Scientist: The target is 3-hydroxyacyl-ACP dehydratase from Desulfuromonadia.

Target sequence: MGAAAMTTDLTLPMPARLLIPHRPPMQLVERLLSYADQAGEVEALFPADSLLAAADGTLDGVALVELLAQGYAVIKGYDDLLQGKEISKGYLVGLRKLRLTGTARTGERLLVRIRTVGSFEGFAVAEGEVERDGAVVASGTLKLWIVGDAAGEAA

Starting binder sequence: MTLIVILRPNLKDEDSWSDVIYKDPENDDLIKRPRGLLFASDGTLTSLEKIQDGDDITYILTFEEPN

Predicted starting complex, target first:
Amino acid sequence: MGAAAMTTDLTLPMPARLLIPHRPPMQLVERLLSYADQAGEVEALFPADSLLAAADGTLDGVALVELLAQGYAVIKGYDDLLQGKEISKGYLVGLRKLRLTGTARTGERLLVRIRTVGSFEGFAVAEGEVERDGAVVASGTLKLWIVGDAAGEAA
Amino acid sequence: MTLIVILRPNLKDEDSWSDVIYKDPENDDLIKRPRGLLFASDGTLTSLEKIQDGDDITYILTFEEPN
């Protein structure tokens, strides 16, 4: 009875808090909605009092960059659990092709579409988009360093 | 602990990578070999500064991390 009760259910959608180390107020992603082939869709919401927003609730461009990074963390965490690994820490190390094509506000539900397009030796490259009501408001390419993927954390 | 993260997105030359800088303000040194960025994974954002110099934007984010 005891050991079986500790198994994580990986049925989607699932809460992002089970896939990433972030916690409120910095947890900006709510649920992983879908996952296939190192790509996924992640539901997100900024709280009304976020420091990443202007006084009128408009999100700064850097907020949307952070959201892309947390979207990646979610799909990486899910992939880690599928492989029987513990959740990794990681760092955004580079940003390219950032386009801020619309606006979003605190309190709006956003969708992050994110996909891993390459990885080697503890680094990953991901492409992502943030959508509001079906329209892309930000997109970019991220380079991430995943602590422990290349550095001898044994399974 | 206080962590400072500096991000300068390259909005004009989209094909170039923008590096992200991590600093420990107590040591005035870069945190070792970051070409590294924090997801802010277990820290709390305590301030955001946006500095605009012409077309260039610099974001400076300050986090408090648990020990």
């Amino acid at each position: 009875m005891g050991a079986a009760a500790m198994t994580t259910d990986l049925t989607l959608p699932m809460p992002a808090r089970l896939l990433i180390p972030h916690r409120p107020p910095m947890q900006l992603v709510e649920r992983l909605l879908s996952y296939a082939d190192q790509a996924g869709e992640v539901e997100a919401l900024f709280p009304a009092d976020s420091l990443l927003a202007a006084a009128d609730g408009t999100l700064d461009g850097v907020a949307l960059v952070e959201l892309l990074a947390q979207g990646y963390a979610v799909i990486k965490g899910y992939d880690d659990l599928l492989q029987g690994k513990e959740i990794s820490k990681g760092y955004l190390v580079g940003l390219r092709k950032l386009r801020l094509t619309g606006t979003a506000r605190t309190g709006e539900r956003l969708l992050v579409r994110i996909r891993t397009v390459g990885s080697f030796e503890g680094f990953a490259v991901a492409e992502g988009e943030v959508e509001r009501d079906g329209a892309v408001v930000a997109s970019g390419t991220l380079k991430l360093w995943i602590v422990g993927d290349a550095a001898g954390e044994a399974a | 602990m206080t962590l400072i993260v500096i991000l300068r997105p390259n909005l004009k030359d989209e094909d170039s990578w923008s590096d992200v800088i991590y600093k420990d303000p107590e040591n005035d040194d870069l945190i070792k070999r970051p070409r590294g960025l924090l997801f802010a994974s277990d820290g709390t954002l305590t301030s955001l500064e946006k500095i605009q110099d012409g077309d260039d934007i610099t974001y400076i984010l300050t986090f408090e991390e648990p020990n």

All structures and effects on binding here are computed by a model rather than measured.

What does P9D/L38E/D42I do to the binder?

Colleague: Computed binding goes down, so the starting design remains our reference. There, the binder's Pro9, on the first strand, rests against target Leu98, while its loop residues Leu38 and Asp42 touch target Tyr91 and form a salt bridge with target Lys89, respectively. The mutant cannot be placed reliably. Putting charges at two nonpolar contacts and removing a charge pair could each contribute.

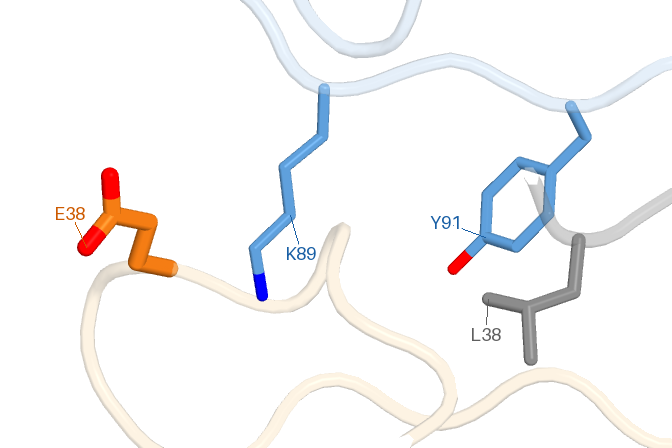
L38E near target Lys89 and Tyr91, overlaid on the reference pose, with the old side chain gray, the new one orange and target residues blue. Dashes in these pictures mark polar contacts in a single prediction; the text goes by what most predictions agree on, which may be fewer bonds.

Scientist: What about E14I/S18A/L38G, all in loops?

Colleague: That is predicted to bind better and becomes the reference. Binder position 14 trades a salt bridge with target Arg99 for a backbone hydrogen bond with target Lys97. The binder's Ala18 keeps serine's backbone bond to target Leu95, and its Gly38 gives up leucine's contact with target Tyr91. Binder Val20 also gains a backbone bond to target Val93. Fuller pairing with the target's strand may explain the gain, though the changes aren't separated here.

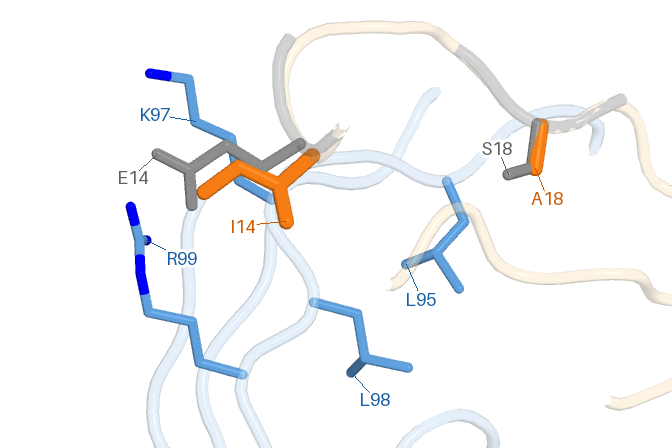
E14I and S18A beside target Leu95, Lys97, Leu98 and Arg99.

Scientist: And I14L/V20I/G38L on top of that?

Colleague: Computed binding drops, and the reference stays. In the binder's loops, Leu14 keeps the backbone bond to target Lys97, Ile20 loses the one to target Val93, and Leu38 meets target Glu66, which glycine only grazed. The lost bond or the added bulk could be responsible.

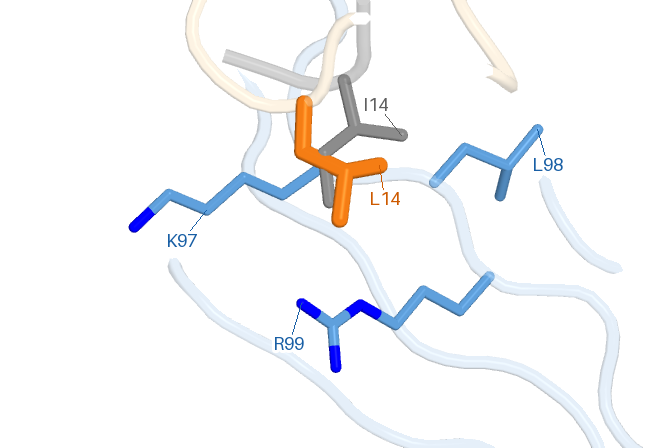
I14L with target Lys97, Leu98 and Arg99.

Scientist: How does P34M fare alone?

Colleague: It is predicted to bind much worse. The binder's loop residue Pro34 lies against target Tyr91 and hydrogen-bonds to it through the backbone. With methionine, no dependable bound arrangement emerges. Proline's ring restricts the backbone, so it may hold this loop in shape.

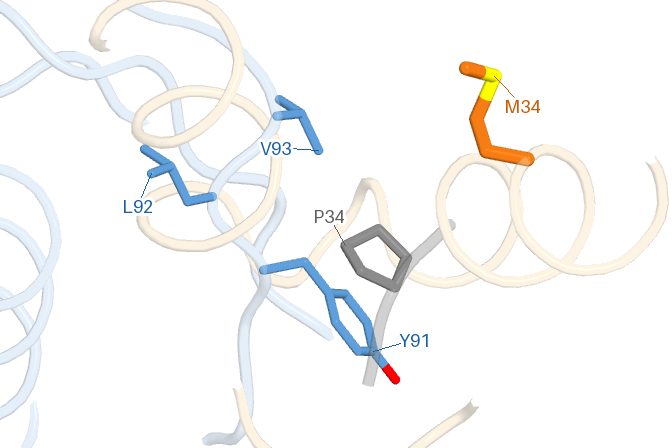
P34M overlaid on the reference pose, near target Tyr91, Leu92 and Val93.

Scientist: What happens with W17D/R35I/L61S?

Colleague: Computed binding falls sharply, and the mutant's placement is uncertain. The binder's loop residue Trp17 normally spans two target strands, covering Gly94 to Arg96 and Thr141 to Lys143. A small, charged aspartate cannot replace that broad ring. Binder Arg35, in a loop, and Leu61, on the fourth strand, only brush the target, so I suspect the tryptophan, but their changes could matter too.

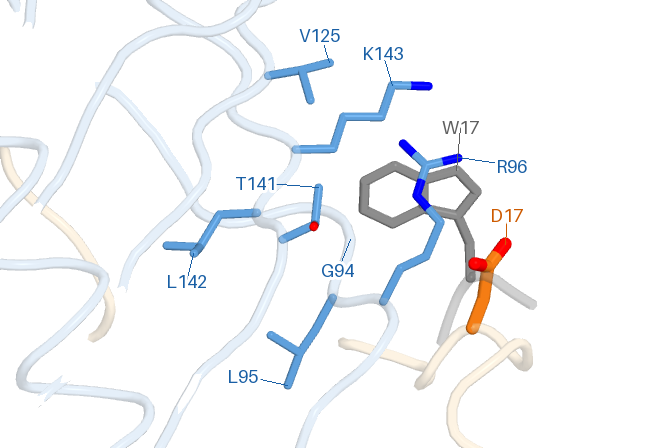
W17D against target Gly94 to Arg96, Val125 and Thr141 to Lys143.

Scientist: And the loop changes G36A/L37R/F39R?

Colleague: The mutant is predicted to bind worse. In the reference, binder Leu37 sits against target Ala73, Lys89 and Gly90, and binder Phe39 against target Val62, Glu66 and Leu92. Afterward, Arg37 merely skims target Tyr91, and neither Ala36 nor Arg39 holds a lasting contact. These sites probably suit hydrophobic side chains better than charges, which are costly to bury.

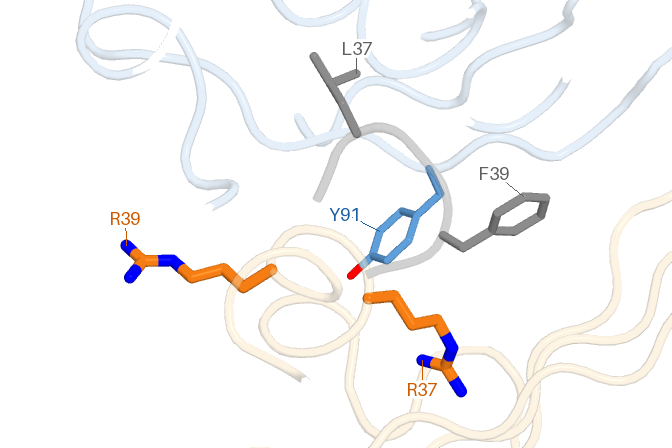
F39R and L37R near target Tyr91, with the old binder overlaid on the new pose.

Scientist: What does S16N do?

Colleague: Computed binding goes up a lot, making this the reference. Local contacts don't explain it, since serine and asparagine at this loop position both just graze target Leu95 and Arg96. Elsewhere, binder Trp17 reaches target Val125, binder Tyr22 meets target Leu92, and binder Leu30 gains a backbone hydrogen bond to target Tyr91 as binder Pro34 loses its own. Asparagine may favor a different loop conformation.

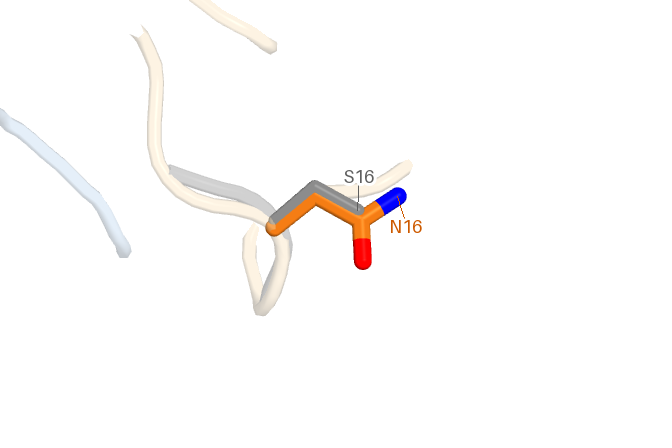
S16N, with no target residue near enough to draw.

Scientist: How about L37F?

Colleague: Computed binding is essentially unchanged, so leucine stays. In this binder loop, leucine already nestles among target Tyr72, Ala73, Lys76 and Leu144. Phenylalanine also reaches target Ser88, Lys89 and Ile146, and swaps a backbone bond to target His22 for one to Gly90. The site seems to have room for a ring without rewarding it.

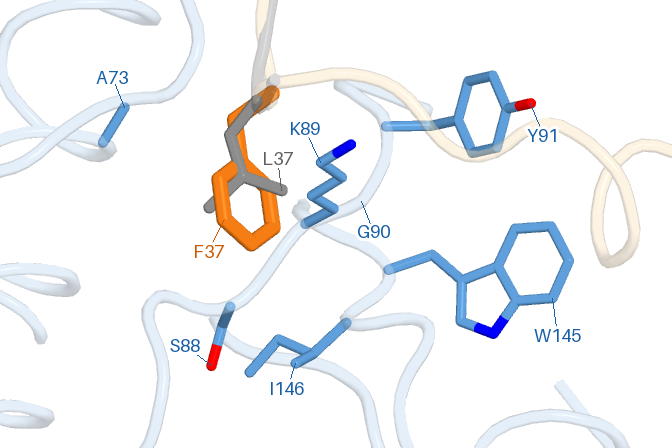
L37F among target Ala73, Ser88 to Tyr91, Trp145 and Ile146.

Scientist: And R35K, in the same loop?

Colleague: It is predicted to bind far worse. Binder Arg35 makes a backbone hydrogen bond with target Gly90, which lysine loses. The binder shifts, and its Tyr22 and Leu30 lose contacts with target Leu92 and Tyr91, respectively. Positive charge alone apparently doesn't keep this loop seated.

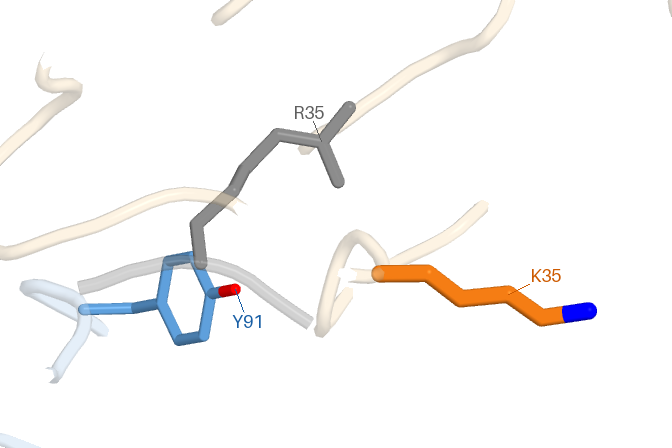
R35K near target Tyr91, with the old binder overlaid on the new pose.

Scientist: What comes of I14E/L37W/S41D?

Colleague: Computed binding goes down steeply. In the binder's loops, Glu14 loses the backbone bond with target Lys97, and Asp41 loses the one with target Arg23. Binder Trp37 touches more of the target than leucine does, but binder Trp17 slips off target Val125 and Leu142. The losses may outweigh the extra packing, though no single change can be blamed.

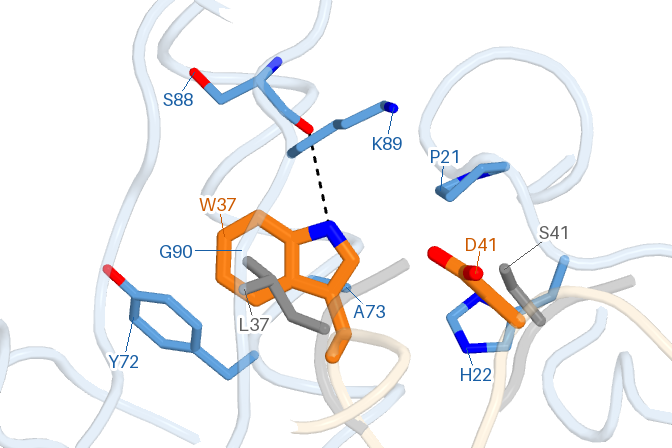
L37W and S41D with target Pro21, His22, Tyr72, Ala73 and Ser88 to Gly90.

Scientist: What about L30E?

Colleague: The prediction is for worse binding. The binder's loop residue Leu30 leans on target Tyr91 and bonds to it through the backbone, whereas glutamate keeps no stable contact. A nonpolar side chain probably fits better against that aromatic ring.

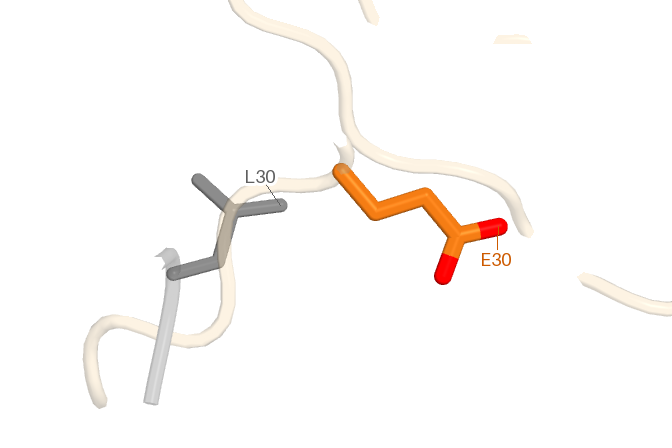
L30E, with the old binder overlaid on the new pose and no target residue near enough to draw.

Scientist: And L45Y, on the third strand?

Colleague: Computed binding goes down by a large margin. Binder Leu45 meets a hydrophobic pair, target Leu51 and Leu52. Tyrosine leaves Leu51, reaches target Met26 and hydrogen-bonds to target Glu66, while binder Leu30 comes off target Tyr91. The new bond seems a poor trade for accommodating a longer, more polar side chain.

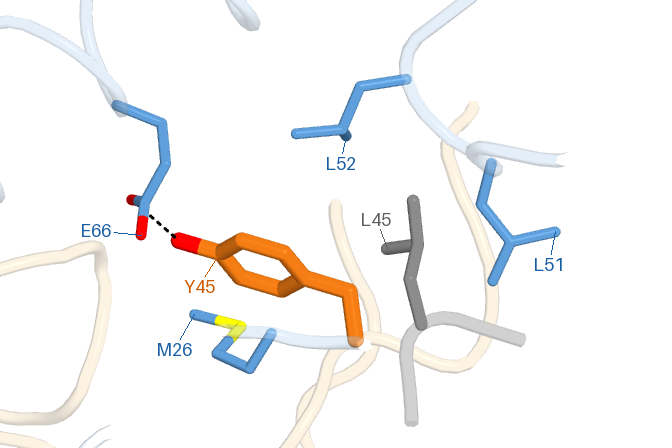
L45Y among target Met26, Leu51, Leu52 and Glu66.

Scientist: What does G38L do by itself?

Colleague: That mutant is predicted to bind much worse. Binder Gly38 lightly touches target Glu66, Ala69 and Leu92. Leucine instead presses on target Gly90 and Tyr91, and binder Leu30 loses its hold on that tyrosine. Glycine's small size or backbone freedom probably lets the loop settle, which fits both earlier mutants that exchange glycine and leucine here.

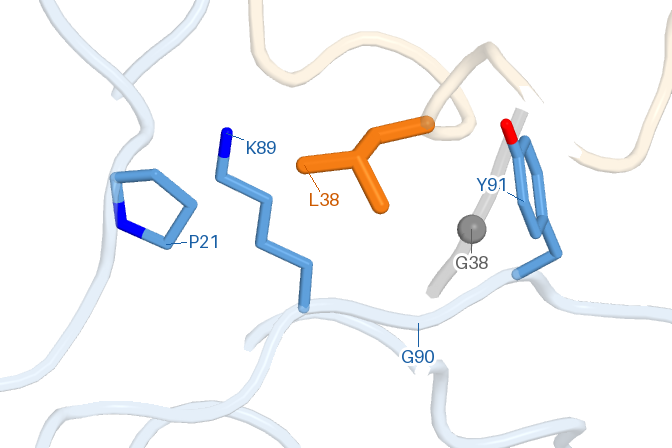
G38L near target Pro21 and Lys89 to Tyr91, with the old binder overlaid on the new pose.

Scientist: How does S41P compare with the reference?

Colleague: Computed binding is far lower. The binder's loop residue Ser41 shares a backbone hydrogen bond with target Arg23. Proline touches target Pro21 and His22 but lacks that bond, as aspartate did. Its ring removes the amide hydrogen and constrains the backbone, and either could spoil the pairing.

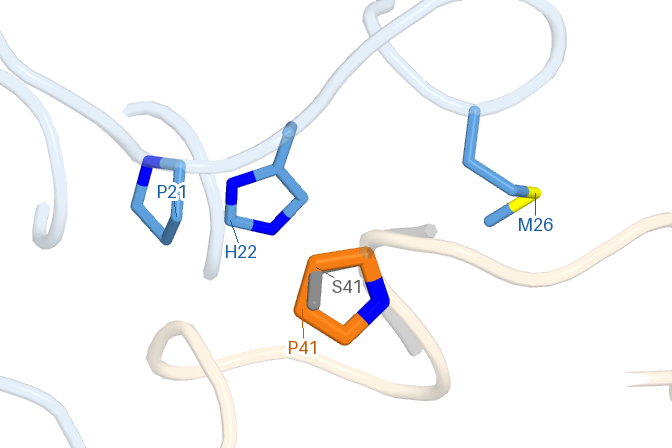
S41P beside target Pro21, His22 and Met26.

Scientist: And A18Q?

Colleague: It is predicted to bind far worse, although this loop position keeps its backbone bond to target Leu95. Farther away, binder Leu30 leaves target Tyr91 and binder Pro34 leaves target Lys89. The local contact offers no explanation, but a small side chain may be easier to accommodate.

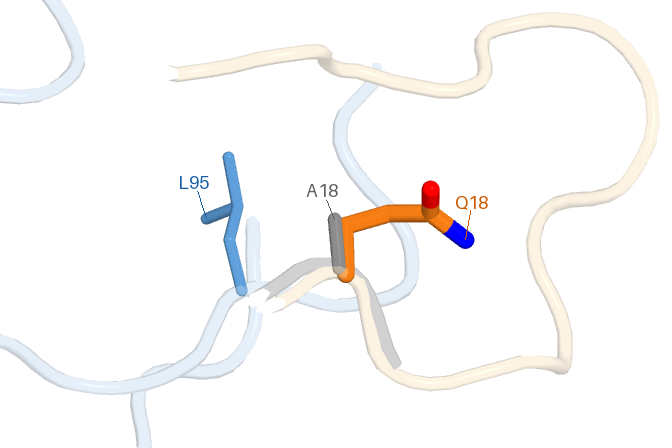
A18Q beside target Leu95.

Scientist: What about A40S?

Colleague: Computed binding goes down. Both residues at this loop position make only glancing contact with target His22 and Met26. Serine no longer brushes target Glu66, and binder Leu30 stops packing against target Tyr91. A hydroxyl may be unwelcome beside the methionine, but the contacts say little.

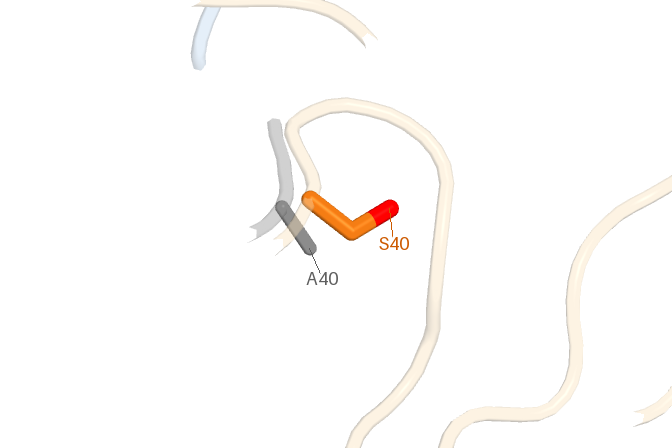
A40S, with no target residue near enough to draw.

Scientist: What does P9I do?

Colleague: It is predicted to bind better and becomes the reference. Binder Pro9 rests on target Leu98, while isoleucine only skims that residue and target Leu95. The new contacts lie elsewhere, as binder Ile14, Ile31 and Arg35 meet target Arg99, Val147 and Tyr91, respectively. Isoleucine generally suits a strand better than proline or aspartate, so the benefit may come through the binder's own structure.

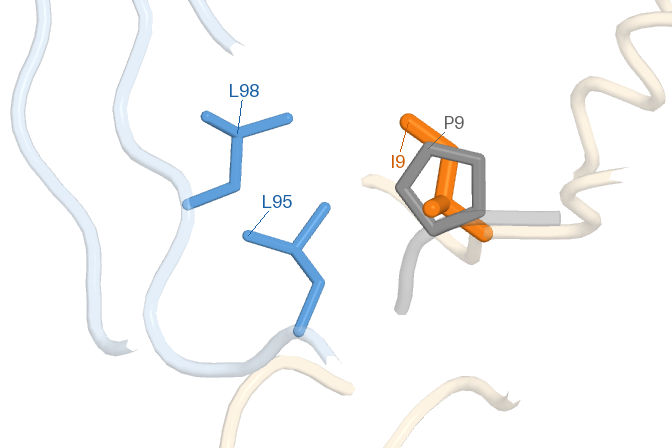
P9I near target Leu95 and Leu98.

Scientist: And P34L/L45Y/F63L?

Colleague: Computed binding drops a long way. The binder shifts, and its loop position 34 moves from target Lys89 and Val147 to Tyr91. Binder Tyr45 again abandons target Leu51, and position 63, on the fourth strand, loses target Met26. Replacing Pro34 and introducing Tyr45 were each unfavorable alone, so the cost of F63L is unclear.

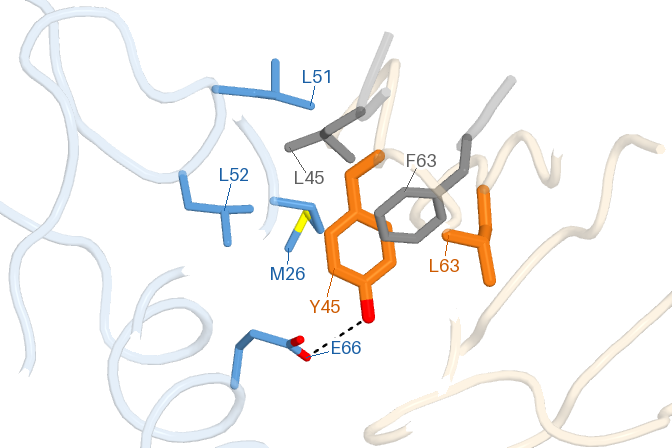
L45Y and F63L with target Met26, Leu51, Leu52 and Glu66.

Scientist: How about R33F/F39P/F63I?

Colleague: That is predicted to bind much worse. In the binder's loop, Phe33 lies against target Tyr91 and Trp145 but lacks arginine's backbone bond to the tyrosine. Binder Pro39 gives up phenylalanine's contacts with target Val62, Val65, Glu66 and Leu92, binder Ile63 loses target Met26, and the whole binder moves. Vacating Phe39's largely hydrophobic site is a plausible cause, though it isn't isolated.

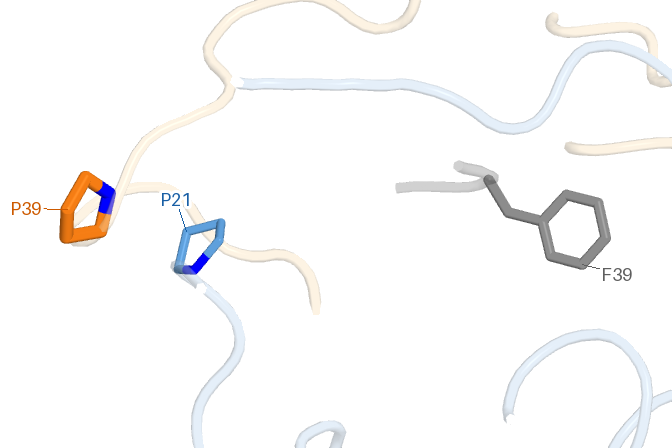
F39P near target Pro21, with the old binder overlaid on the new pose.

Scientist: Which design comes out best overall?

Colleague: The reference carrying P9I/E14I/S16N/S18A/L38G, which is predicted to bind far better than the start and has a confidently modelled interface.

Its sequence: MTLIVILRINLKDIDNWADVIYKDPENDDLIKRPRGLGFASDGTLTSLEKIQDGDDITYILTFEEPN

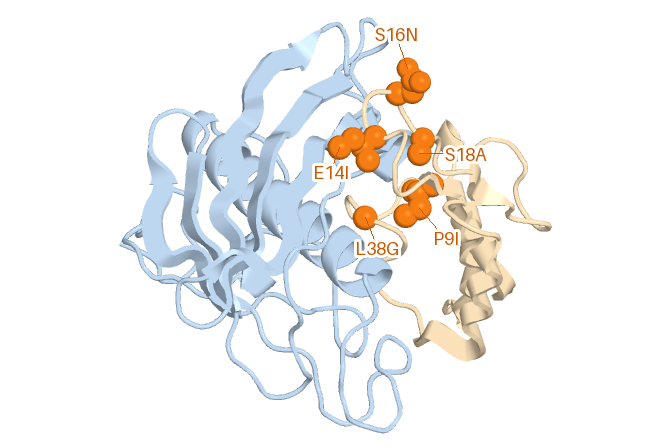
The whole final complex, with the target pale blue, the binder pale orange and side chains that differ from the start as orange spheres.

Scientist: So what does this target want from a binder?

Colleague: The predictions favor backbone pairing supported by hydrophobic packing. Binder Ile14, Ala18 and Val20 pair with target Lys97, Leu95 and Val93, while binder Arg35 and Ser41 pair with target Gly90 and Arg23. For packing, they favor a broad aromatic ring at binder position 17, leucine or phenylalanine at 37, phenylalanine at 39, and leucines at 30 and 45, facing target Tyr91 and the Leu51 and Leu52 pair. The evidence for 17 and 39 comes from contacts and combined changes. Binder Lys50 and Tyr59 also engage target Asp60, though neither is varied.

Binder positions with little side-chain contact matter too, with the predictions preferring isoleucine at 9, asparagine at 16, glycine at 38 and alanine at 40. They disfavor extra bulk at 18, 38 and 45, charges at the hydrophobic contacts, and the replacements tried for Pro34, Arg35 and Ser41. Many mutants predicted to bind worse loosen binder Leu30 from target Tyr91, so that contact is worth checking even after a distant change.